Nanobody swaps at the surface of a Cupriavidus DUF1289 protein

A loop tryptophan stood out in the site on the target, a DUF1289 domain-containing protein from Cupriavidus. It lay between a short helix and a loop bearing a phenylalanine and several basic residues. All structures and binding outcomes here were computed rather than measured.

Target: MPTCLTCQSCNLKSDPAMARLGWGHCEKDTQAGKFRAFEREIECDKFERLSQDLVDKRVQWASRR

Starting nanobody: EVQLLESGGGEVQPGGSLRLSCAASGFHLGRRIYSWYRQAPGKQREWVSHILGGYGIYYAESVKGRFTISRDNAKNTLYLQMSSLRAEDTAVYYCARLRFYYGELEAVWGQGTLVTVKP

Here is the predicted structure of the unmutated complex.
Amino acid sequence: MPTCLTCQSCNLKSDPAMARLGWGHCEKDTQAGKFRAFEREIECDKFERLSQDLVDKRVQWASRR
Amino acid sequence: EVQLLESGGGEVQPGGSLRLSCAASGFHLGRRIYSWYRQAPGKQREWVSHILGGYGIYYAESVKGRFTISRDNAKNTLYLQMSSLRAEDTAVYYCARLRFYYGELEAVWGQGTLVTVKP
Repeated sequence: MPTCLTCQSCNLKSDPAMARLGWGHCEKDTQAGKFRAFEREIECDKFERLSQDLVDKRVQWASRR
Repeated sequence: EVQLLESGGGEVQPGGSLRLSCAASGFHLGRRIYSWYRQAPGKQREWVSHILGGYGIYYAESVKGRFTISRDNAKNTLYLQMSSLRAEDTAVYYCARLRFYYGELEAVWGQGTLVTVKP
């Protein structure tokens, strides 16, 4: 099942401190200061999966953070 | 009522210093994430610093080494000490408490305090 970790809209770079804590900013959220737990399973009608290479890199990064 | 009220903004010359304060009322500073953000004219609001009760202090790269976030629990107040100010630091500065809401973290904002660094 999808999580924000594998979504194109999940930004883990704009706030690296929140990303290290497990929180990503969805670029579909226009408000600053809003974060989603990127390892939580989601039902999201705007989900777009990253390429498999990028998914693999994100999953490896998340396992080691 | 739960409120955050920023103060300490003003005009400074480049290289100058200011200390911003964020007084909390209606709640005590706890283990939540407290933050400073800023918004320059025509720009999106961006994070400046986070402080997590007991877990760490973090800065945006653009302010690291120049700004220091702190908190005083007895005064129920968050601070941002700014030094070596530059023109690009001109913005309205907001403090925020990130609260958990339906599986998400969401900022609860103060009113903002204007910092202007003269060219």

Numbering ran sequentially along each chain. Initially, the binder's CDR3 lay against target Trp23 and paired backbones with target Gly33 and Phe35. CDR1 and CDR2 met the helix, while framework residues touched target Asp15, Ala32 and Gly33. Each step introduced swaps into the running best, beginning with this nanobody.

Step 1. Relative to the starting nanobody, L105Y/E106Y was predicted to favor complex formation. In CDR3, Tyr105 kept leucine's contacts with target Trp23 and Phe35 and also reached Met18, perhaps covering this hydrophobic patch more fully. Binder position 106 only grazed the target before and after, while framework Trp47 gained contact with target Pro16. Both swaps were carried forward.

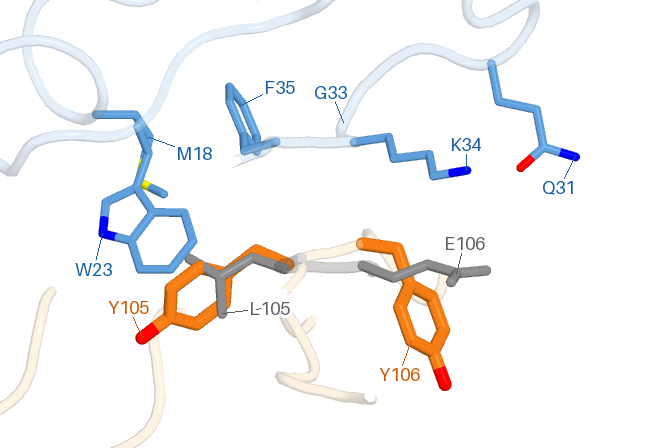
L105Y/E106Y, with old side chains in gray, new ones in orange and target residues, including Met18, Trp23 and Phe35, in blue. The close-ups each come from a single predicted structure, whose polar contacts are dashed; the text follows the consensus of the predictions, so the two can differ.

Step 2. With R32F/Y105L/A107V, computed binding came out much weaker than for the running best. CDR1 Arg32 had made no steady contact, whereas CDR3 Tyr105 and Ala107 had hydrogen-bonded to the target backbone. No reliable complex emerged, leaving the cause unresolved, and the swaps were dropped.

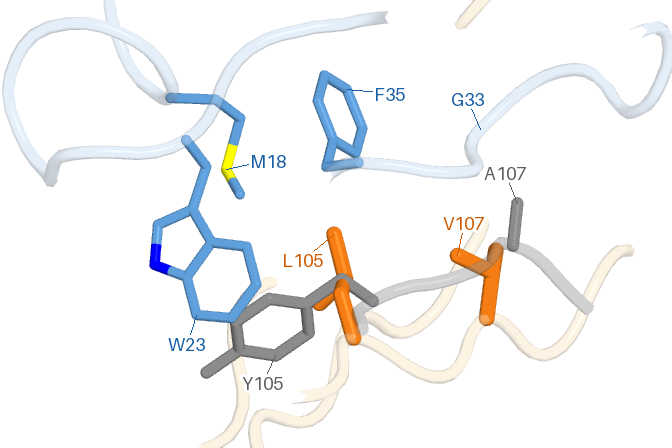
Y105L/A107V beside target Met18, Trp23, Gly33 and Phe35.

Step 3. Introduced into the running best, E104D/A107V produced a large loss in predicted binding and was discarded. The binder's shorter Asp104 kept the salt bridge to target Lys34 but exchanged the one to Arg36 for Arg40. Val107 preserved alanine's backbone bond to target Gly33, although framework Tyr37 and Trp109 lost packing on target Gly33 and Ala32, respectively. These rearrangements did not readily explain so large a loss.

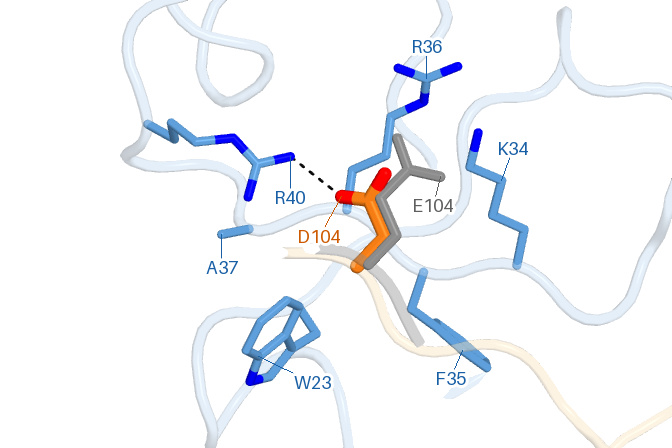
E104D with target residues including Lys34, Arg36 and Arg40.

Step 4. When L98Y/A107V was made, binding was expected to be comparable, and the running best stood. In CDR3, Tyr98 kept leucine's contact with target Met18, gave up Phe35 and hydrogen-bonded to Asp15. The binder's Val107 reached target Phe35 instead, so gains and losses may have balanced.

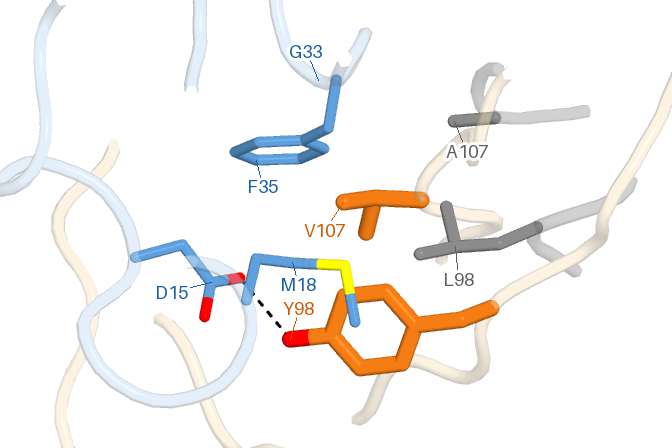
L98Y/A107V near target Asp15, Met18, Gly33 and Phe35.

Step 5. With I33F/H50F/Y105P, the binder's modelled hold loosened greatly, and the swaps were dropped. No dependable structure was obtained. CDR1 Ile33 had touched target Met18, and CDR2 His50 had hydrogen-bonded to target Asp15, which a phenylalanine side chain cannot do. Proline, lacking an amide hydrogen, may also have disrupted CDR3's backbone pairing with target Phe35.

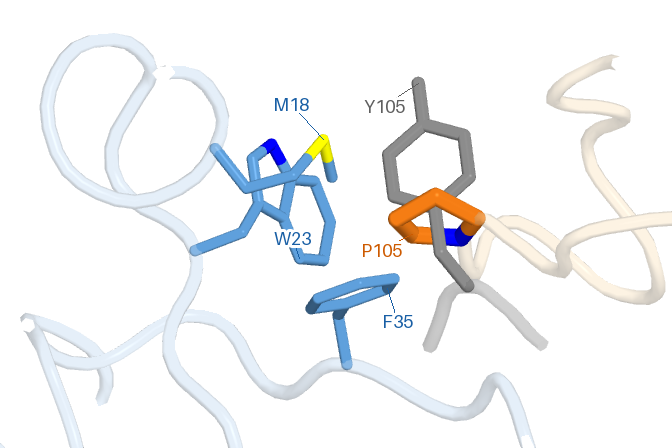
Y105P beside target Met18, Trp23 and Phe35.

Step 6. Relative to the running best, E104Y/Y106Q/A107S was predicted to disfavor complex formation strongly and was not kept. The binder could not be placed reliably. Removing the charge that had paired Glu104 with target Lys34 and Arg36 was a plausible cause, though inseparable from the other CDR3 swaps.

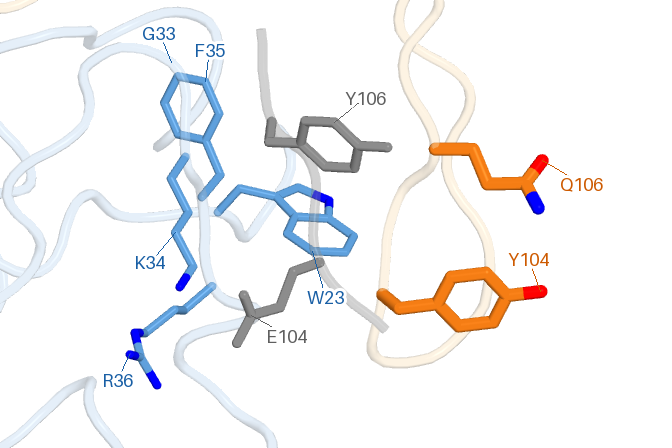
E104Y/Y106Q with target residues including Gly33, Lys34 and Arg36.

Step 7. With H50Y/G103M, predicted binding came out far weaker, and the pair was set aside. The binding geometry was uncertain. Tyrosine may have been too large where CDR2 His50 had fitted against target Asp15 and Met18. Alternatively, replacing Gly103, which had only brushed target Trp23, may have restricted CDR3's backbone.

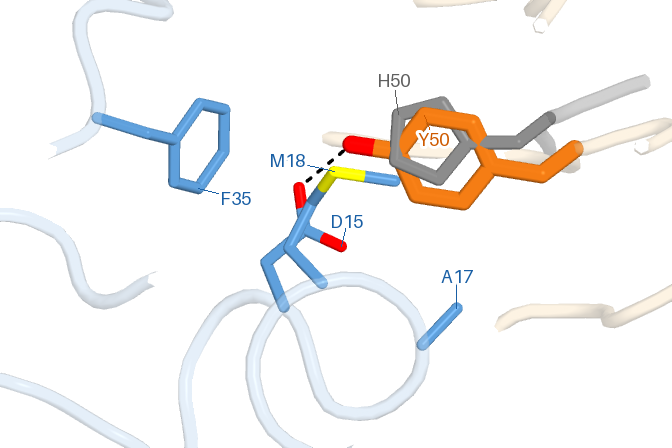
H50Y near target Asp15, Ala17, Met18 and Phe35.

Step 8. Introduced into the running best, L98Y/E104D/Y105L produced a gain in computed binding. In CDR3, Tyr98 rested on target Phe35, Asp104 paired with target Lys34, and the restored Leu105 kept target Trp23 and the backbone bond to Phe35. These positions gave up target Met18 and Arg36, so the benefit may have arisen elsewhere. Binder Trp47 now hydrogen-bonded to the backbone of target Ser14, and binder Leu52 and Tyr106 reached target Ala17 and Gln31, respectively. This design became the running best.

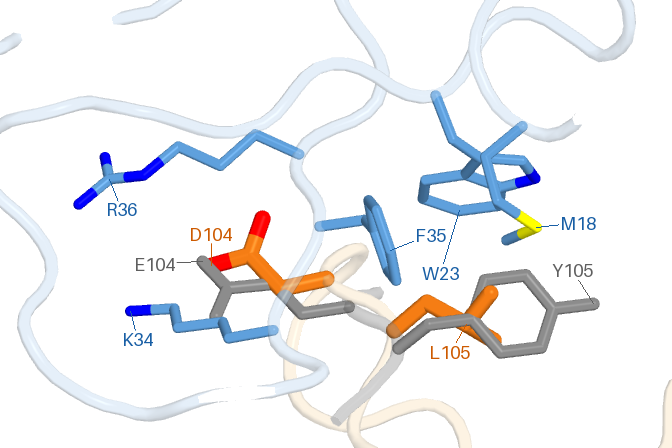
E104D/Y105L beside target Met18, Trp23, Lys34, Phe35 and Arg36.

Step 9. When Y98L/D104L/Y106W was made, binding was expected to be much poorer, and these CDR3 swaps were discarded. No trustworthy complex resulted. Leucine could not replace Asp104's salt bridge to target Lys34, and tryptophan may have crowded Tyr106's place against target Gln31 and Lys34.

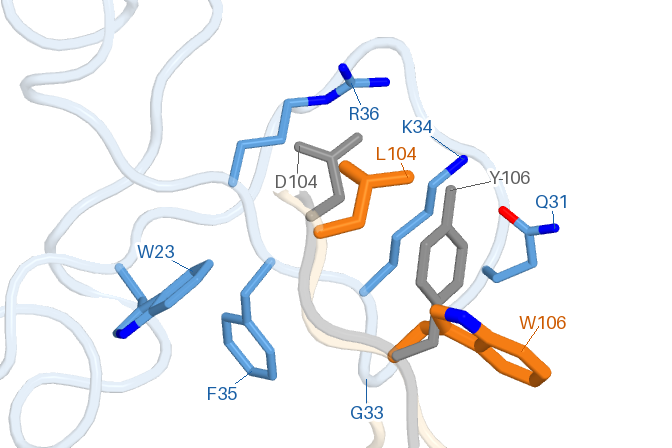
D104L/Y106W with target residues including Gln31, Lys34 and Arg36.

Step 10. With L29E/Y98F, the predicted hold loosened, and neither swap was kept. CDR1 position 29 made no lasting contact in either form. Binder Phe98, lacking tyrosine's hydroxyl, stayed on target Phe35 and added Gly33. The decline may have reflected Asp104 losing its salt bridge to target Lys34 and Leu52 leaving target Ala17.

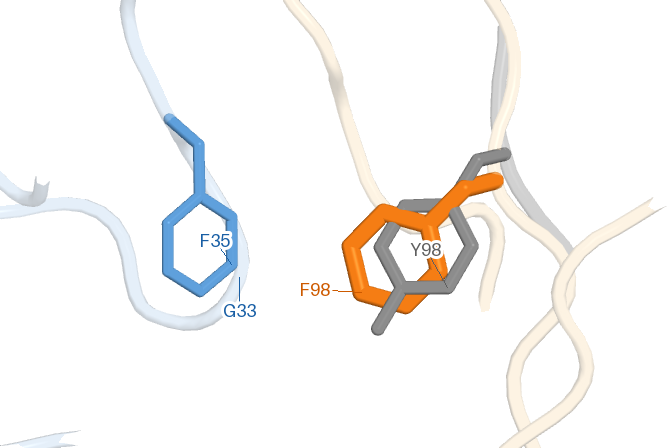
Y98F beside target Gly33 and Phe35.

Step 11. Relative to the running best, Y58W/Y98L/Y106F was computed to disfavor complex formation and was dropped. In CDR2, Trp58 forfeited tyrosine's hydrogen bond to target Arg20 and reached Leu21, while neighboring binder Leu52 lost its helix contacts. In CDR3, Leu98 regained target Met18 and Phe106 preserved tyrosine's packing, suggesting that the cost lay partly in CDR2.

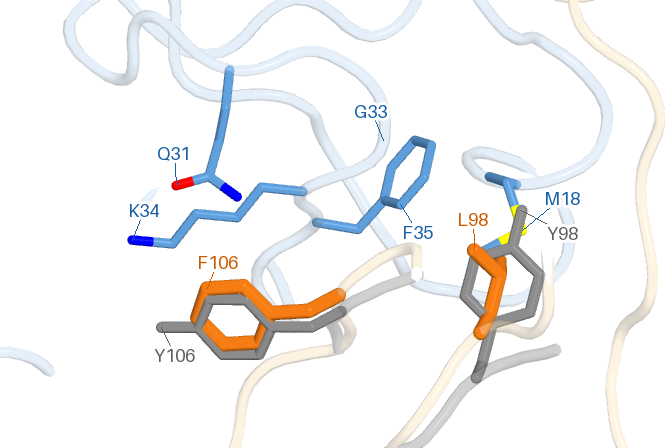
Y98L/Y106F near target Met18, Gln31, Gly33, Lys34 and Phe35.

Step 12. With L52D/Y55G/Y98F, modelled binding came out weaker, leaving the running best unchanged. In CDR2, Leu52 had covered target Ala17 and Leu21, with Tyr55 also on Leu21, but neither replacement made steady contact. Uncovering this nonpolar helix face probably outweighed binder Phe98's added contact with target Met18.

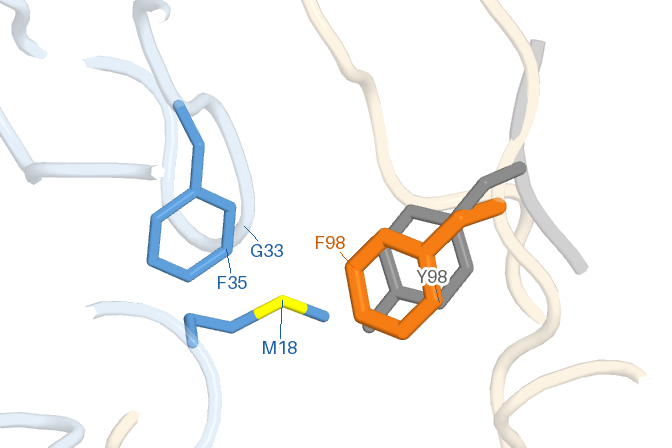
Y98F with target Met18, Gly33 and Phe35.

Step 13. Introduced into the running best, G103Q/L105E produced a steep loss in predicted binding and was rejected. In CDR3, Gln103 leaned on target Arg40 without glycine's backbone hydrogen bond to it. Glu105 kept leucine's contacts but placed a carboxylate against target Trp23, where shedding water was probably costly.

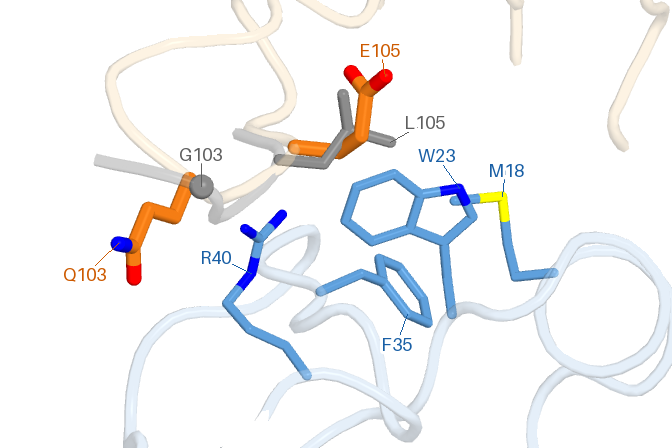
G103Q/L105E beside target Met18, Trp23, Phe35 and Arg40.

Step 14. When L52D/L105H/Y106R was made, binding was expected to be far poorer, and the swaps were dropped. No credible arrangement of the chains emerged. Polar groups replaced the binder leucines facing the target's helix and Trp23, and binder Arg106 may have been repelled by target Lys34.

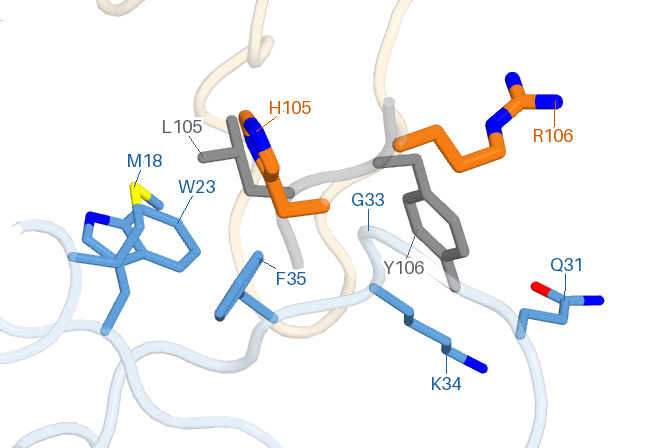
L105H/Y106R with target residues including Trp23, Gln31 and Lys34.

Step 15. With Y58F/Y98F/Y106G, the computed hold loosened sharply, and the running best stood. The complex was too uncertain to interpret. Binder Phe58 lacked the hydroxyl for bonding to target Arg20, and Gly106 had no side chain to lay against target Gln31 and Lys34. Either could have contributed, as could removing Tyr98's hydroxyl.

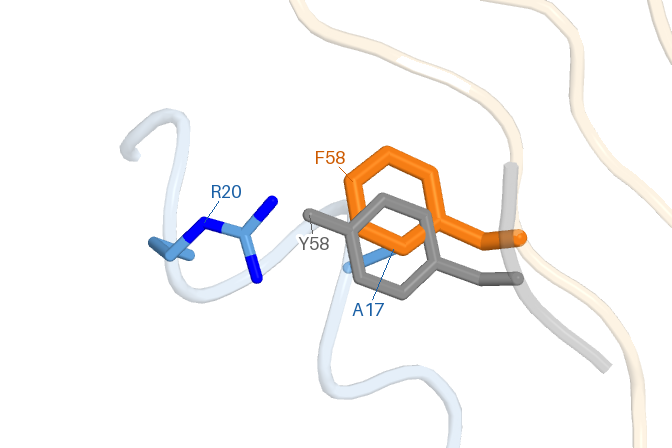
Y58F beside target Ala17 and Arg20.

Step 16. Relative to the running best, G30N/A107S was predicted to disfavor complex formation heavily and was discarded. CDR1 position 30 remained without steady contact. CDR3 Ser107 kept alanine's interactions and added hydrogen bonds to the backbone of target Ala32 and Gly33. However, binder Asp104 lost its salt bridge to target Lys34 and Tyr106 left target Gln31, so accommodating the hydroxyl may have shifted the loop.

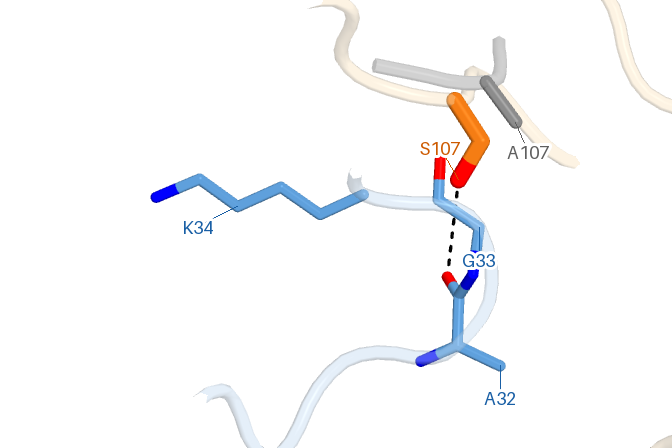
A107S near target Ala32, Gly33 and Lys34.

Step 17. With H50W/Y58I/Y98M, computed binding came out much weaker, and none of the swaps was kept. The binder found no well-defined placement. Tryptophan may have overfilled His50's space beside target Asp15 and Met18. Binder Ile58 could not reproduce the hydrogen bond to target Arg20, and Met98 offered target Phe35 no ring.

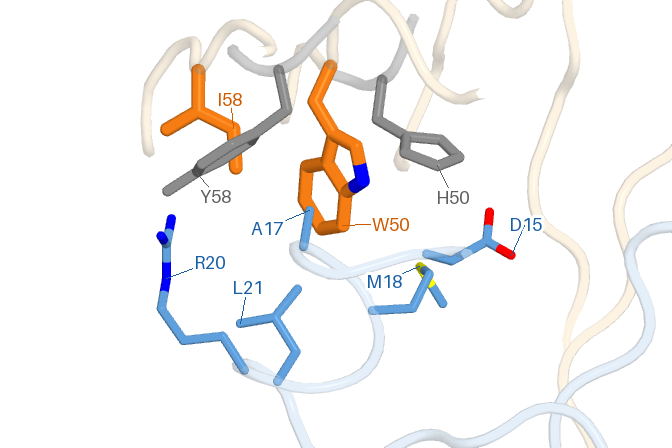
H50W/Y58I with target Asp15, Ala17, Met18, Arg20 and Leu21.

Step 18. Introduced into the running best, R31A/Y55G/R99Y produced a loss in modelled binding and was set aside. Positions 31 in CDR1 and 99 in CDR3 made no persistent contact before or after. As in step 12, CDR2 Gly55 gave up target Leu21 and binder Trp47 lost its bond to target Ser14, a possible shared cause.

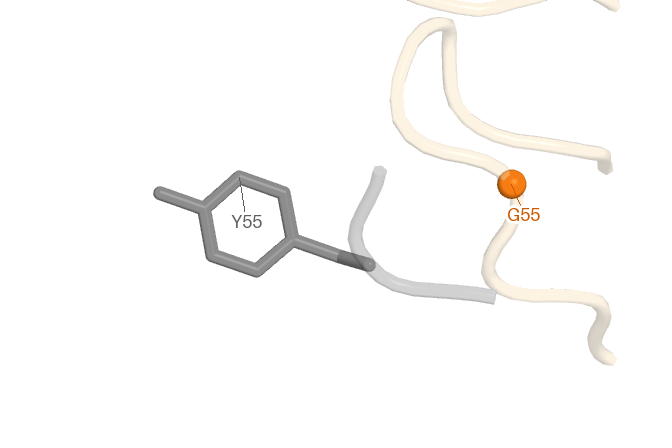
Y55G, with the old binder laid onto the new pose and no target residue near enough to draw.

The overall best was the design from step 8, which differed from the start by L98Y/E104D/E106Y and was predicted to bind far better.

Final nanobody: EVQLLESGGGEVQPGGSLRLSCAASGFHLGRRIYSWYRQAPGKQREWVSHILGGYGIYYAESVKGRFTISRDNAKNTLYLQMSSLRAEDTAVYYCARYRFYYGDLYAVWGQGTLVTVKP

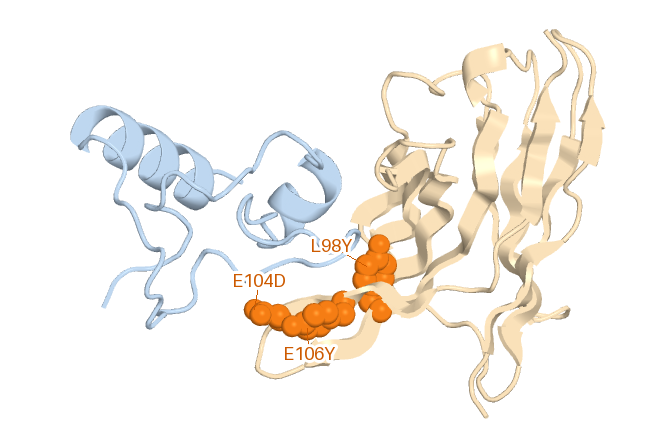
The whole final complex, with the target in pale blue, the binder in pale orange and side chains differing from the start as orange spheres.

Along the target's loop, the predictions favored CDR3 backbone pairing from binder positions 105 and 107 to target Phe35 and Gly33, supported by framework Tyr37, Arg45 and Trp109. The preferred CDR3 had leucine or tyrosine at 105 and phenylalanine at 100 against target Trp23, an acid at 104 for target Lys34, tyrosines at 98 and 106, glycine at 103 and alanine at 107. Around the helix, the predictions favored binder Trp47 and His50 beside target Ser14 and Asp15, Ile33 on target Met18, hydrophobic Leu52 and Tyr55 over target Leu21, and Tyr58 bonded to target Arg20.

Because swaps always came in groups, these preferences remained inferences, and Asp104 appeared in both a predicted gain and a large predicted loss. Within that limit, the predictions argued against larger rings at binder position 50, charges at 52 or 105, glycine at 55, removal of the hydroxyl at 58 or the acid at 104, proline at 105 and serine at 107.